The site on this CARD domain-containing protein from common carp (Cyprinus carpio) poses a problem of mixed chemistry. Its helices expose aromatic and aliphatic side chains among acids and lysines, and the flanking loops are polar or basic. A binder has to cover the nonpolar surface while giving partners to the charged groups it buries. Here the binder is an antibody Fv.

Target sequence: MASTQQSAQEFLGNGHNLLTGSHLNCDPVIEALNQCKFFKTEDLNSIESADITQDKIKIILDLVISKGEEACYKFLKILDKKR

Starting design: VH: QVQLQQSGAELVKPGASVKLSCKASGYAQNSLFSYWVKQRPGQGLEWIGEILIVSGRTNFNEKFKSKATLTVDKSSSTAYMQLSSLTSEDSAVYYCTRNYDYEYWGQGTLVTVSA VL: DIQMTQSPASLSVSVGETVTITCRASENINNELAWYQQKQGKSPQLLVYAASNLADGVPSRFSGSGSGTQYSLKINSLQSEDFGSYYCQHEYGRLSTFGGGTKLEIK

In silico complex, binder last:
């Protein structure tokens, strides 16, 4: 069975709007990422500066994507376990 | 209700290959990763590797990199593991696992390698 | 790979006793550690995730603790259904490793 491989970074970028709208509760995800020391303090401040959940999710995804493929992969593993 | 259904037992000869399957149903279909675990009779658990379902990207325990190949069919929610160049050391029960709100384990597939 | 050293390998105990099983990681795993119970002939079941969080449905007599490289599973007032094998697992980074296991037997 052949499959077309896409990176974790590409998956998050392509699904960005869908992920922001559907099934994420920001607070448990942020807490889990903080427990694993995924975000620095300044990252957390950026996330908490947003007033609505959709803006928080967008900031989280943009930060994760900007951190590169390894960060995106780890984010997906954490998301799988903390939903 | 069974969330991960694995294929039946295999009796094979040394040097052959086998392909094991693991079909997800219910909430287990929503997981992002599928994992595989080996357990020889009377022995402990060994992590084989993982596959990111959306991309097919894999990571393996170094011990299994040349032994196991992981694939997934997204349309049927079925993960596969092929074991190659079988020896008696490959005789074991093989489990598949997934996560979504809860950790799911298949019932295990017994592989017996006998000359 | 990160190695997990689990001890003891086996333990013979009576109902009502308190048991502690330990796992040591070869490097810091930042609490990314799970504990599993496996009864004879059955698939493993999750007991504890993220070092100290009980999985749903797990009795409160089970507890996980530790940080860094040292982790423990404690079973208070052991019941007859608690006999079986126990495994720790790290999930730090992209790789995972199980401990060698602890067989818990009736004395």
């Amino acid at each position: 069975m052949a499959s077309t491989q896409q990176s974790a970074q590409e998956f998050l970028g392509n699904g960005h709007n869908l992920l922001t709208g559907s099934h994420l509760n920001c607070d448990p995800v942020i807490e889990a990422l903080n427990q694993c020391k995924f975000f620095k303090t300044e990252d957390l401040n950026s996330i908490e500066s947003a007033d609505i959940t959709q803006d928080k999710i967008k900031i989280i995804l943009d930060l994760v994507i900007s951190k590169g493929e390894e960060a995106c992969y780890k984010f997906l593993k954490i998301l799988d376990k903390k939903r | 209700q069974v969330q991960l259904q694995q294929s039946g037992a295999e009796l094979v000869k040394p040097g052959a290959s086998v392909k094991l399957s693991c079909k997800a149903s219910g909430y287990a279909q929503n997981s992002l990763f599928s994992y595989w675990v080996k357990q020889r009779p009377g022995q402990g658990l060994e992590w084989i590797g993982e596959i990111l379902i959306v991309s097919g990207r894999t990571n393996f325990n170094e011990k299994f990199k040349s032994k196991a190949t992981l694939t997934v069919d997204k349309s049927s929610s079925t993960a596969y593991m092929q074991l190659s160049s079988l020896t008696s050391e490959d005789s074991a029960v093989y489990y598949c696992t997934r996560n979504y709100d809860y950790e799911y384990w298949g019932q295990g597939t017994l592989v017996t390698v006998s000359a | 790979d990160i190695q997990m050293t689990q001890s003891p390998a086996s333990l013979s105990v009576s109902v009502g006793e308190t048991v502690t099983i330990t796992c040591r990681a070869s490097e810091n795993i930042n609490n990314e550690l799970a504990w599993y119970q496996q009864k004879q002939g059955k698939s493993p079941q999750l007991l504890v995730y993220a070092a100290s969080n009980l999985a749903d449905g797990v009795p409160s007599r089970f507890s996980g603790s530790g940080s860094g490289t040292q982790y423990s599973l404690k079973i208070n007032s052991l019941q007859s259904e608690d006999f079986g094998s126990y495994y720790c697992q790290h999930e730090y980074g992209r790789l995972s490793t199980f401990g060698g296991g602890t067989k818990l037997e009736i004395k």

All structures and binding effects are computed rather than measured, and reflect how a structure prediction model judges each interface. Numbering runs sequentially along each chain and follows no antibody scheme. Binder residues are marked heavy or light, and unmarked residues belong to the target.

At the start, heavy L32 and F33 in CDR-H1 lie against L76 and D80, with heavy F33 also covering Y73 and K77. In CDR-H2, heavy E50 pairs with K77 and heavy L52 rests on Y73 and L76. Each trial modifies the incumbent, the best design so far, and is compared with it.

The first trial combines heavy D101→P in CDR-H3 with light E91→D in CDR-L3 and is predicted to improve binding. The heavy aspartate only grazes R83, whereas the proline lies against K82, which also gains a backbone hydrogen bond with heavy Y100 and contact with light Y49. The light glutamate rests on K81; the shorter aspartate forms a salt bridge with K77 and a backbone hydrogen bond to K81. Proline may steady the loop while the acid meets the lysines more effectively. Both mutations are kept.

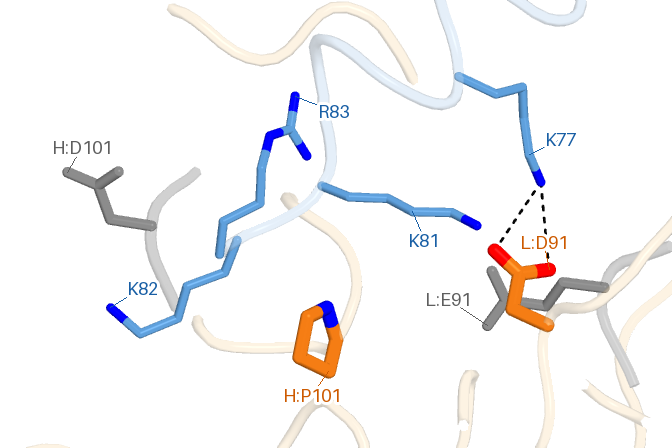
Light E91→D and heavy D101→P near K77, K81, K82 and R83, with old side chains gray, new ones orange and target residues blue. In every panel, a dashed line is a polar contact in that particular model; only those that persist from model to model count as bonds in the text.

With heavy S55→Y in CDR-H2 and the reversion heavy P101→D, predicted affinity falls. The tyrosine reaches Q6 and F11 but gives up the serine's backbone hydrogen bond to Q5 and its contact with S7. The aspartate leaves K82, heavy Y100 loses its bond there, and the pose shifts. Either the added bulk or the lost proline could be responsible.

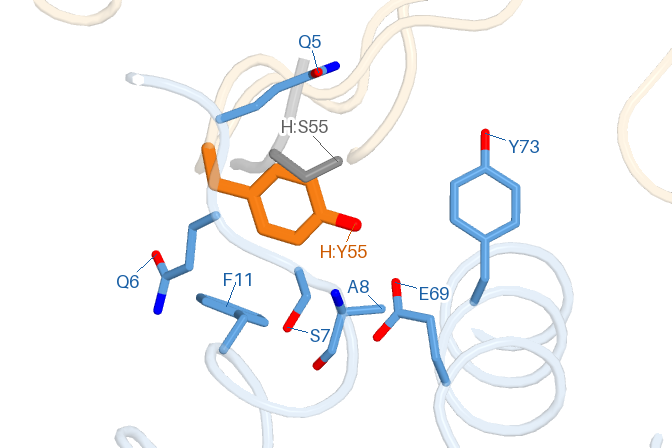
Heavy S55→Y with Q5, Q6, S7, A8, F11, E69 and Y73.

Heavy Y100→P and light Y92→W come next, and the modelled interface improves. The proline preserves the tyrosine's contact with K81 and backbone bond with K82, and adds contact with D80. Light Y92 has no consistent partner, but the larger tryptophan reaches Q35 and C36. The wider coverage, perhaps with a stiffer CDR-H3, appears to outweigh the loss of the salt bridge from light D91 to K77. This variant becomes the incumbent.

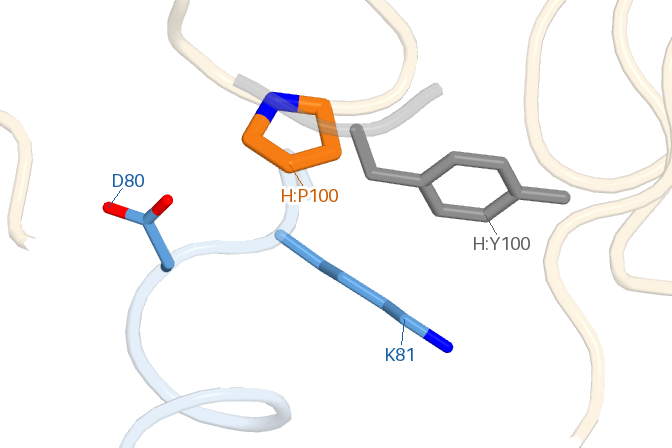
Heavy Y100→P beside D80 and K81.

Light Y49→Q, in the framework, together with light D91→Q is predicted to weaken binding. The tyrosine lies against K82 and R83, while its replacement finds no stable contact. At light 91 the neutral amide retains the backbone hydrogen bond to K81 but cannot form the aspartate's salt bridge with it. The binder repositions and loses backbone bonds to Q5, Q6 and K82, suggesting that this basic stretch helps anchor it.

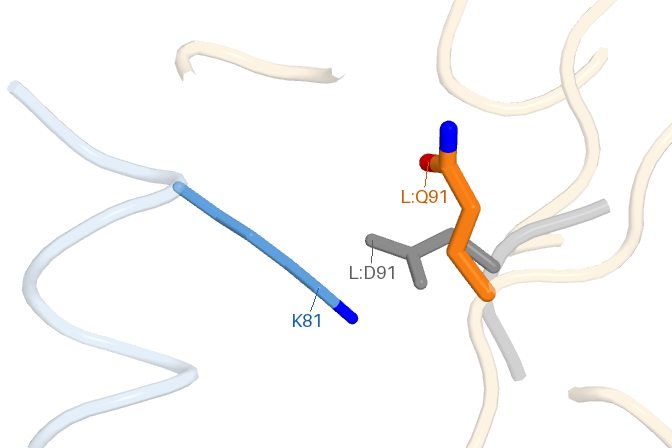
Light D91→Q beside K81.

Heavy L32→Y with heavy F33→H is predicted to impair binding severely. The original pair covers F11, Y73, L76, K77 and D80, and both residues make backbone hydrogen bonds to D80. The variant cannot be placed reliably, so its contacts are unknown. More polar rings may suit this largely nonpolar patch poorly.

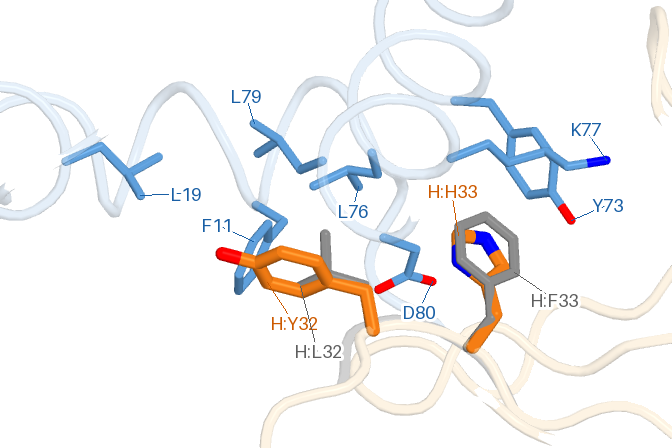
Heavy L32→Y and F33→H with F11, L19, Y73, L76, K77, L79 and D80.

Predicted affinity falls sharply with heavy S31→A and heavy S55→F. Both serine and alanine at heavy 31 merely brush D80. The phenylalanine contacts Q6, S7 and F11, but the backbone bonds from heavy 55 to Q5 and Q6 disappear, as does that from heavy V54 to Q6. As with tyrosine, a ring here may prevent the two backbones from approaching closely.

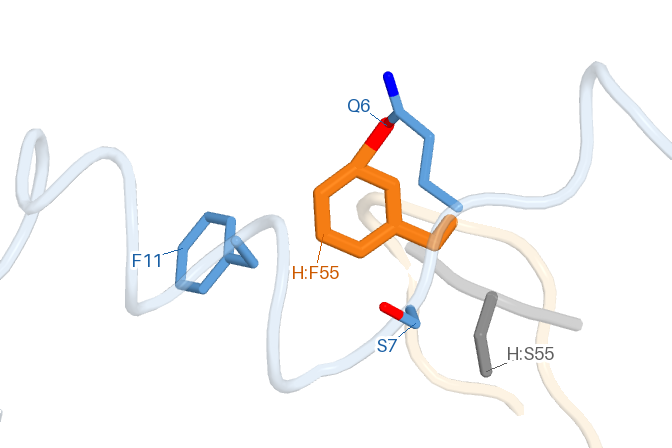
Heavy S55→F with Q6, S7 and F11.

The pairing of heavy V54→G and heavy S55→A is predicted to strengthen binding. Glycine surrenders the valine's contact with F11 and its backbone bond with Q6. Alanine drops the bond to Q5, keeps the one with Q6, and nestles against Q6 and F11. Heavy L52 trades Y73 for F11, heavy L32 trades F11 for L79, and heavy E50 settles against Y73. Smaller side chains plausibly let the surrounding residues fit more closely. Both mutations carry forward.

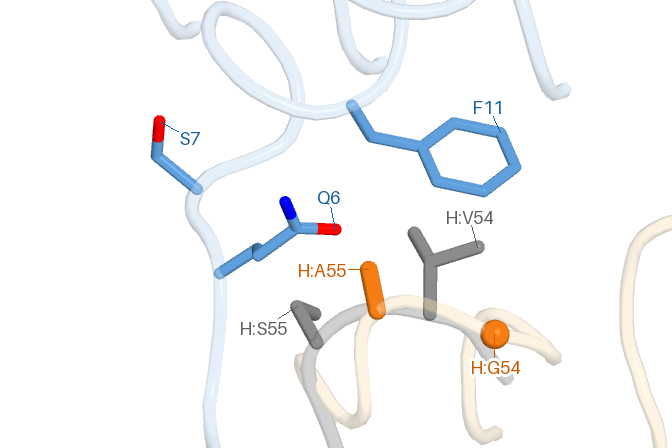
Heavy V54→G and S55→A with Q6, S7 and F11.

Under heavy L52→P and light D91→G, the modelled interface deteriorates markedly. The leucine spans A8, F11 and L76, whereas proline meets only Q5. The aspartate, which in this incumbent forms salt bridges with both K77 and K81, gives way to a glycine with no lasting contact. The binder moves, and heavy A55 loses its bond with Q6. A hydrophobic anchor and a charged one vanish together, so their shares cannot be separated.

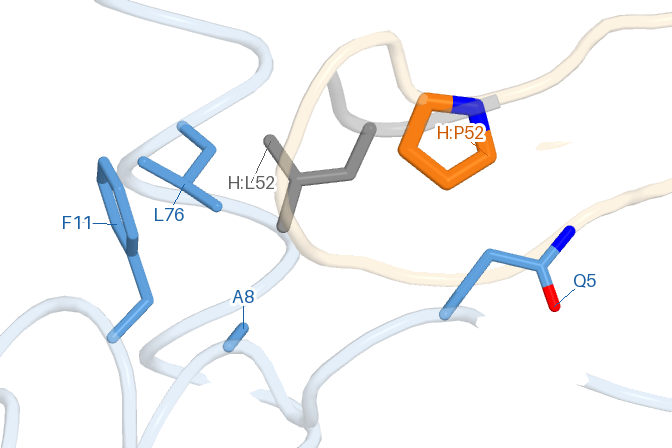
Heavy L52→P with Q5, A8, F11 and L76.

Tyrosines at two positions, heavy F33→Y and light D91→Y, are predicted to impair binding. Heavy Y33 covers the same residues as the phenylalanine and hydrogen-bonds to the Y73 backbone, but lacks the backbone bond to D80. Light Y91 leans on K81 without either salt bridge, and light W92 loses C36. The missing charge is a plausible cause, although the added heavy-chain hydroxyl may contribute.

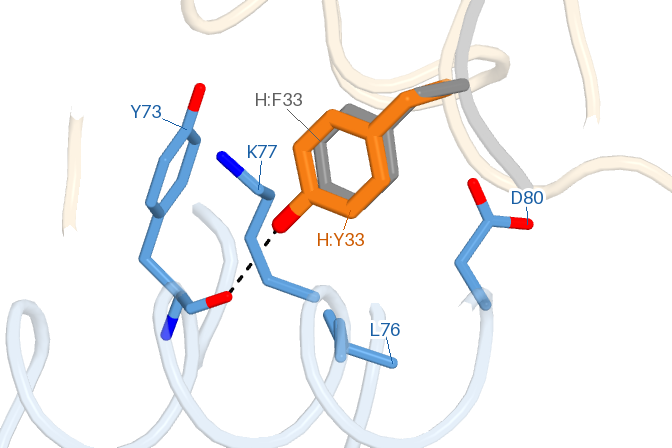
Heavy F33→Y with Y73, L76, K77 and D80.

A large drop in predicted affinity follows heavy F33→R with heavy A55→Q. No dependable pose emerges to show what replaces the phenylalanine's helix contacts or the alanine's fit against Q6 and F11. Arginine would bring positive charge close to K77, and glutamine may crowd the CDR-H2 turn.

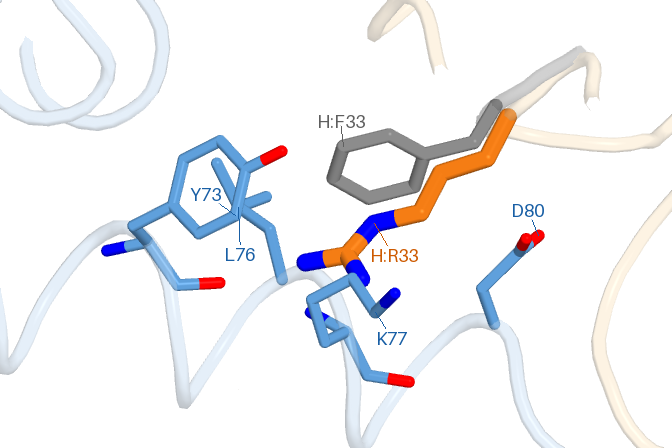
Heavy F33→R, overlaid on the earlier design's pose, with Y73, L76, K77 and D80.

Heavy F33→R, this time with heavy I53→V, is again predicted to weaken binding greatly, and the placement is again uncertain. Heavy I53 only skims F11, and valine is a conservative substitute. The shared arginine is therefore the likelier cause, despite the chance of pairing with D80.

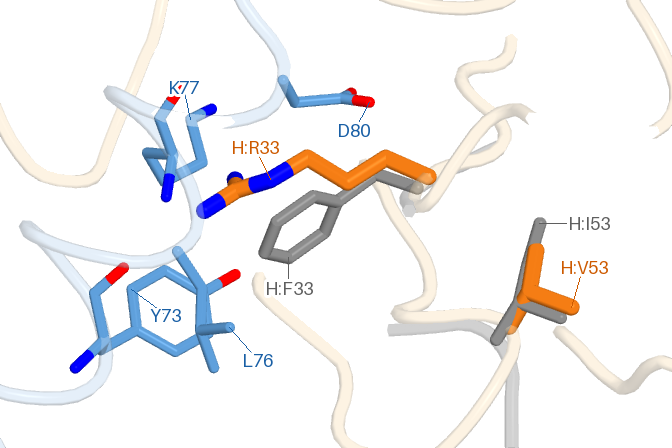
Heavy F33→R and I53→V, overlaid on the earlier design's pose, with Y73, L76, K77 and D80.

When heavy F33→W is combined with heavy Y35→V, the modelled interface deteriorates severely. The model finds no convincing arrangement for the complex. Tryptophan may be too large for the space that phenylalanine fills between Y73 and D80, and valine cannot supply the hydrogen bond that heavy Y35 makes to D80.

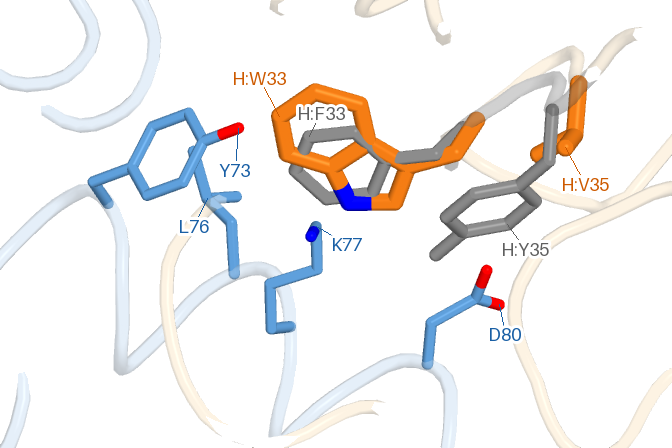
Heavy F33→W and Y35→V with Y73, L76, K77 and D80.

Heavy S31→N and heavy F33→I lower predicted affinity. The asparagine turns a marginal contact with D80 into a hydrogen bond. Isoleucine keeps K77 and the backbone bond to D80 but no longer covers Y73 or L76, and heavy Y35 loses its bond to D80. Hydrophobicity alone seems insufficient at heavy 33, where a flat ring reaches more of the helix.

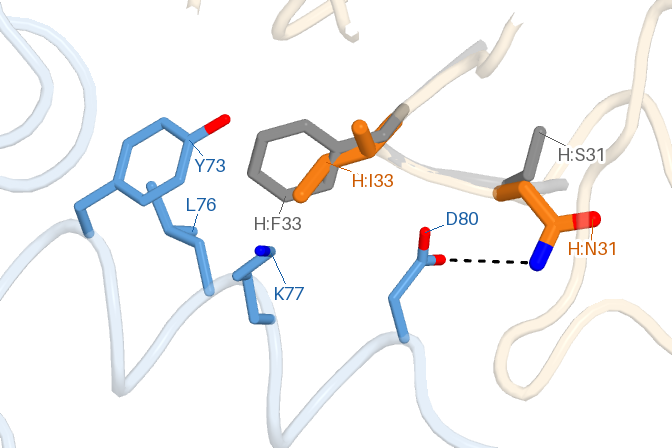
Heavy S31→N and F33→I with Y73, L76, K77 and D80.

The trial of heavy E50→Y with heavy R57→S is predicted to weaken binding. Tyrosine still touches Y73 but forfeits the glutamate's hydrogen bond to it and salt bridge with K77. Serine exchanges the arginine's salt bridge with E69 for hydrogen bonds to Y73 and the Q6 backbone. Light R94 gains a salt bridge with E70, which apparently does not compensate for the lost charge pairs and the lost bonds to D80 and K82.

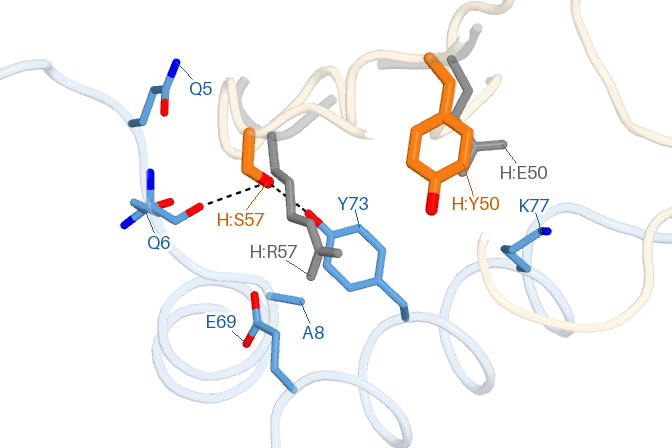
Heavy E50→Y and R57→S with Q5, Q6, A8, E69, Y73 and K77.

With heavy L52→H and heavy G56→N, predicted affinity falls steeply. Histidine retains the leucine's contacts with F11 and L76 but not A8. Asparagine replaces a faint contact with Q5 by a hydrogen bond to the T4 backbone. These modest changes do not explain the size of the effect, though burying a polar ring or straining a glycine turn could be costly.

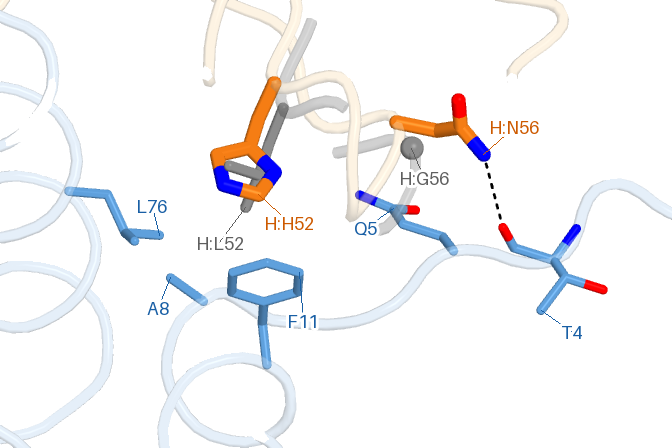
Heavy L52→H and G56→N with T4, Q5, A8, F11 and L76.

Heavy G54→S and heavy G56→A are predicted to impair binding. Serine makes firmer contact with F11 than glycine does, while alanine remains at the fringe of Q5. However, heavy L52 and A55 both lose F11. The glycines may matter less for their own contacts than for letting the loop position its neighbours.

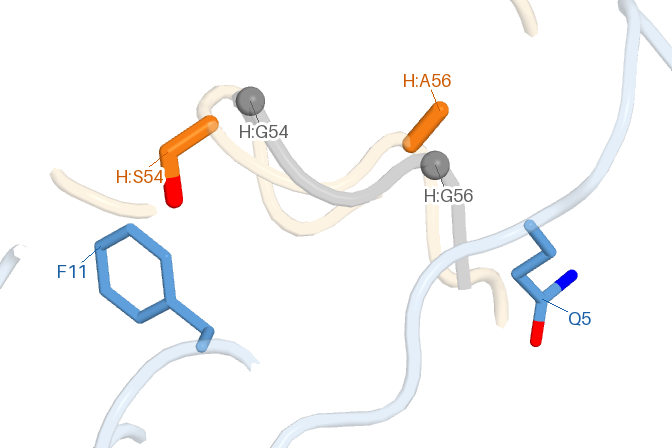
Heavy G54→S and G56→A with Q5 and F11.

The modelled interface deteriorates with heavy L32→T and heavy E103→M. Threonine keeps L76 and the backbone bond to D80 and adds a hydrogen bond to that aspartate, but loses L79. In CDR-H3, methionine abandons the glutamate's slight contact with K82, and heavy P100 loses its backbone bond there. The new polar contact seems a poor exchange for the leucine's nonpolar reach.

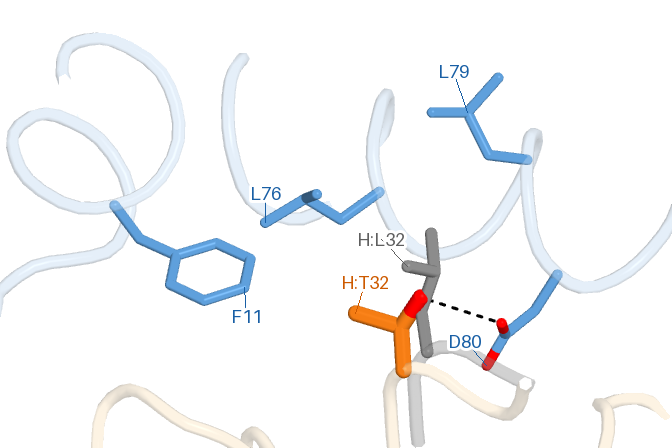
Heavy L32→T with F11, L76, L79 and D80.

The best design overall is the incumbent from the seventh trial, carrying heavy V54→G, S55→A, Y100→P and D101→P with light E91→D and Y92→W. It is predicted to bind far better than the start, although its modelled interface is only moderately confident.

Final design: VH: QVQLQQSGAELVKPGASVKLSCKASGYAQNSLFSYWVKQRPGQGLEWIGEILIGAGRTNFNEKFKSKATLTVDKSSSTAYMQLSSLTSEDSAVYYCTRNPPYEYWGQGTLVTVSA VL: DIQMTQSPASLSVSVGETVTITCRASENINNELAWYQQKQGKSPQLLVYAASNLADGVPSRFSGSGSGTQYSLKINSLQSEDFGSYYCQHDWGRLSTFGGGTKLEIK

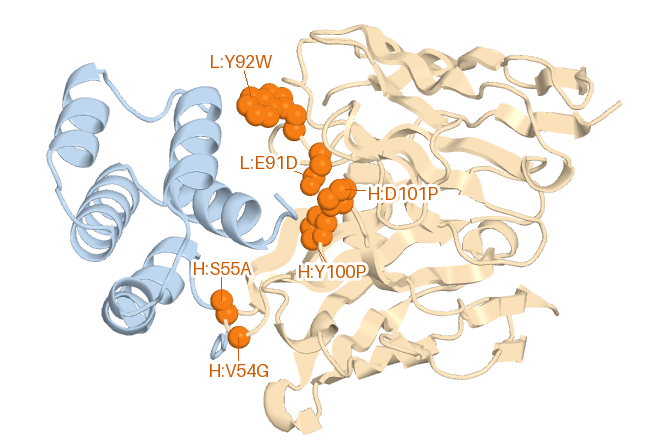
The final complex, with the target pale blue, the binder pale orange and side chains that differ from the start as orange spheres.

Because the mutations come in pairs, individual preferences remain inferences. The predictions favor a nonpolar centre, with phenylalanine at heavy 33 across Y73, L76, K77 and D80, and leucines at heavy 32 and 52 covering L76, L79, A8 and F11. Around it they favor complementary polar groups: acids at heavy 50 and light 91 for K77 and K81, arginine at heavy 57 for E69, and a hydrogen-bonding tyrosine at heavy 35 for D80. At the edges they favor a small glycine-alanine-glycine turn at heavy 54 to 56 beside Q6 and F11, prolines at heavy 100 and 101 along D80 to K82, tyrosine at light 49 against K82, and tryptophan at light 92 against Q35 and C36. They disfavor bulk in the CDR-H2 turn, polar or charged replacements in the centre, and loss of the acids that face the lysines.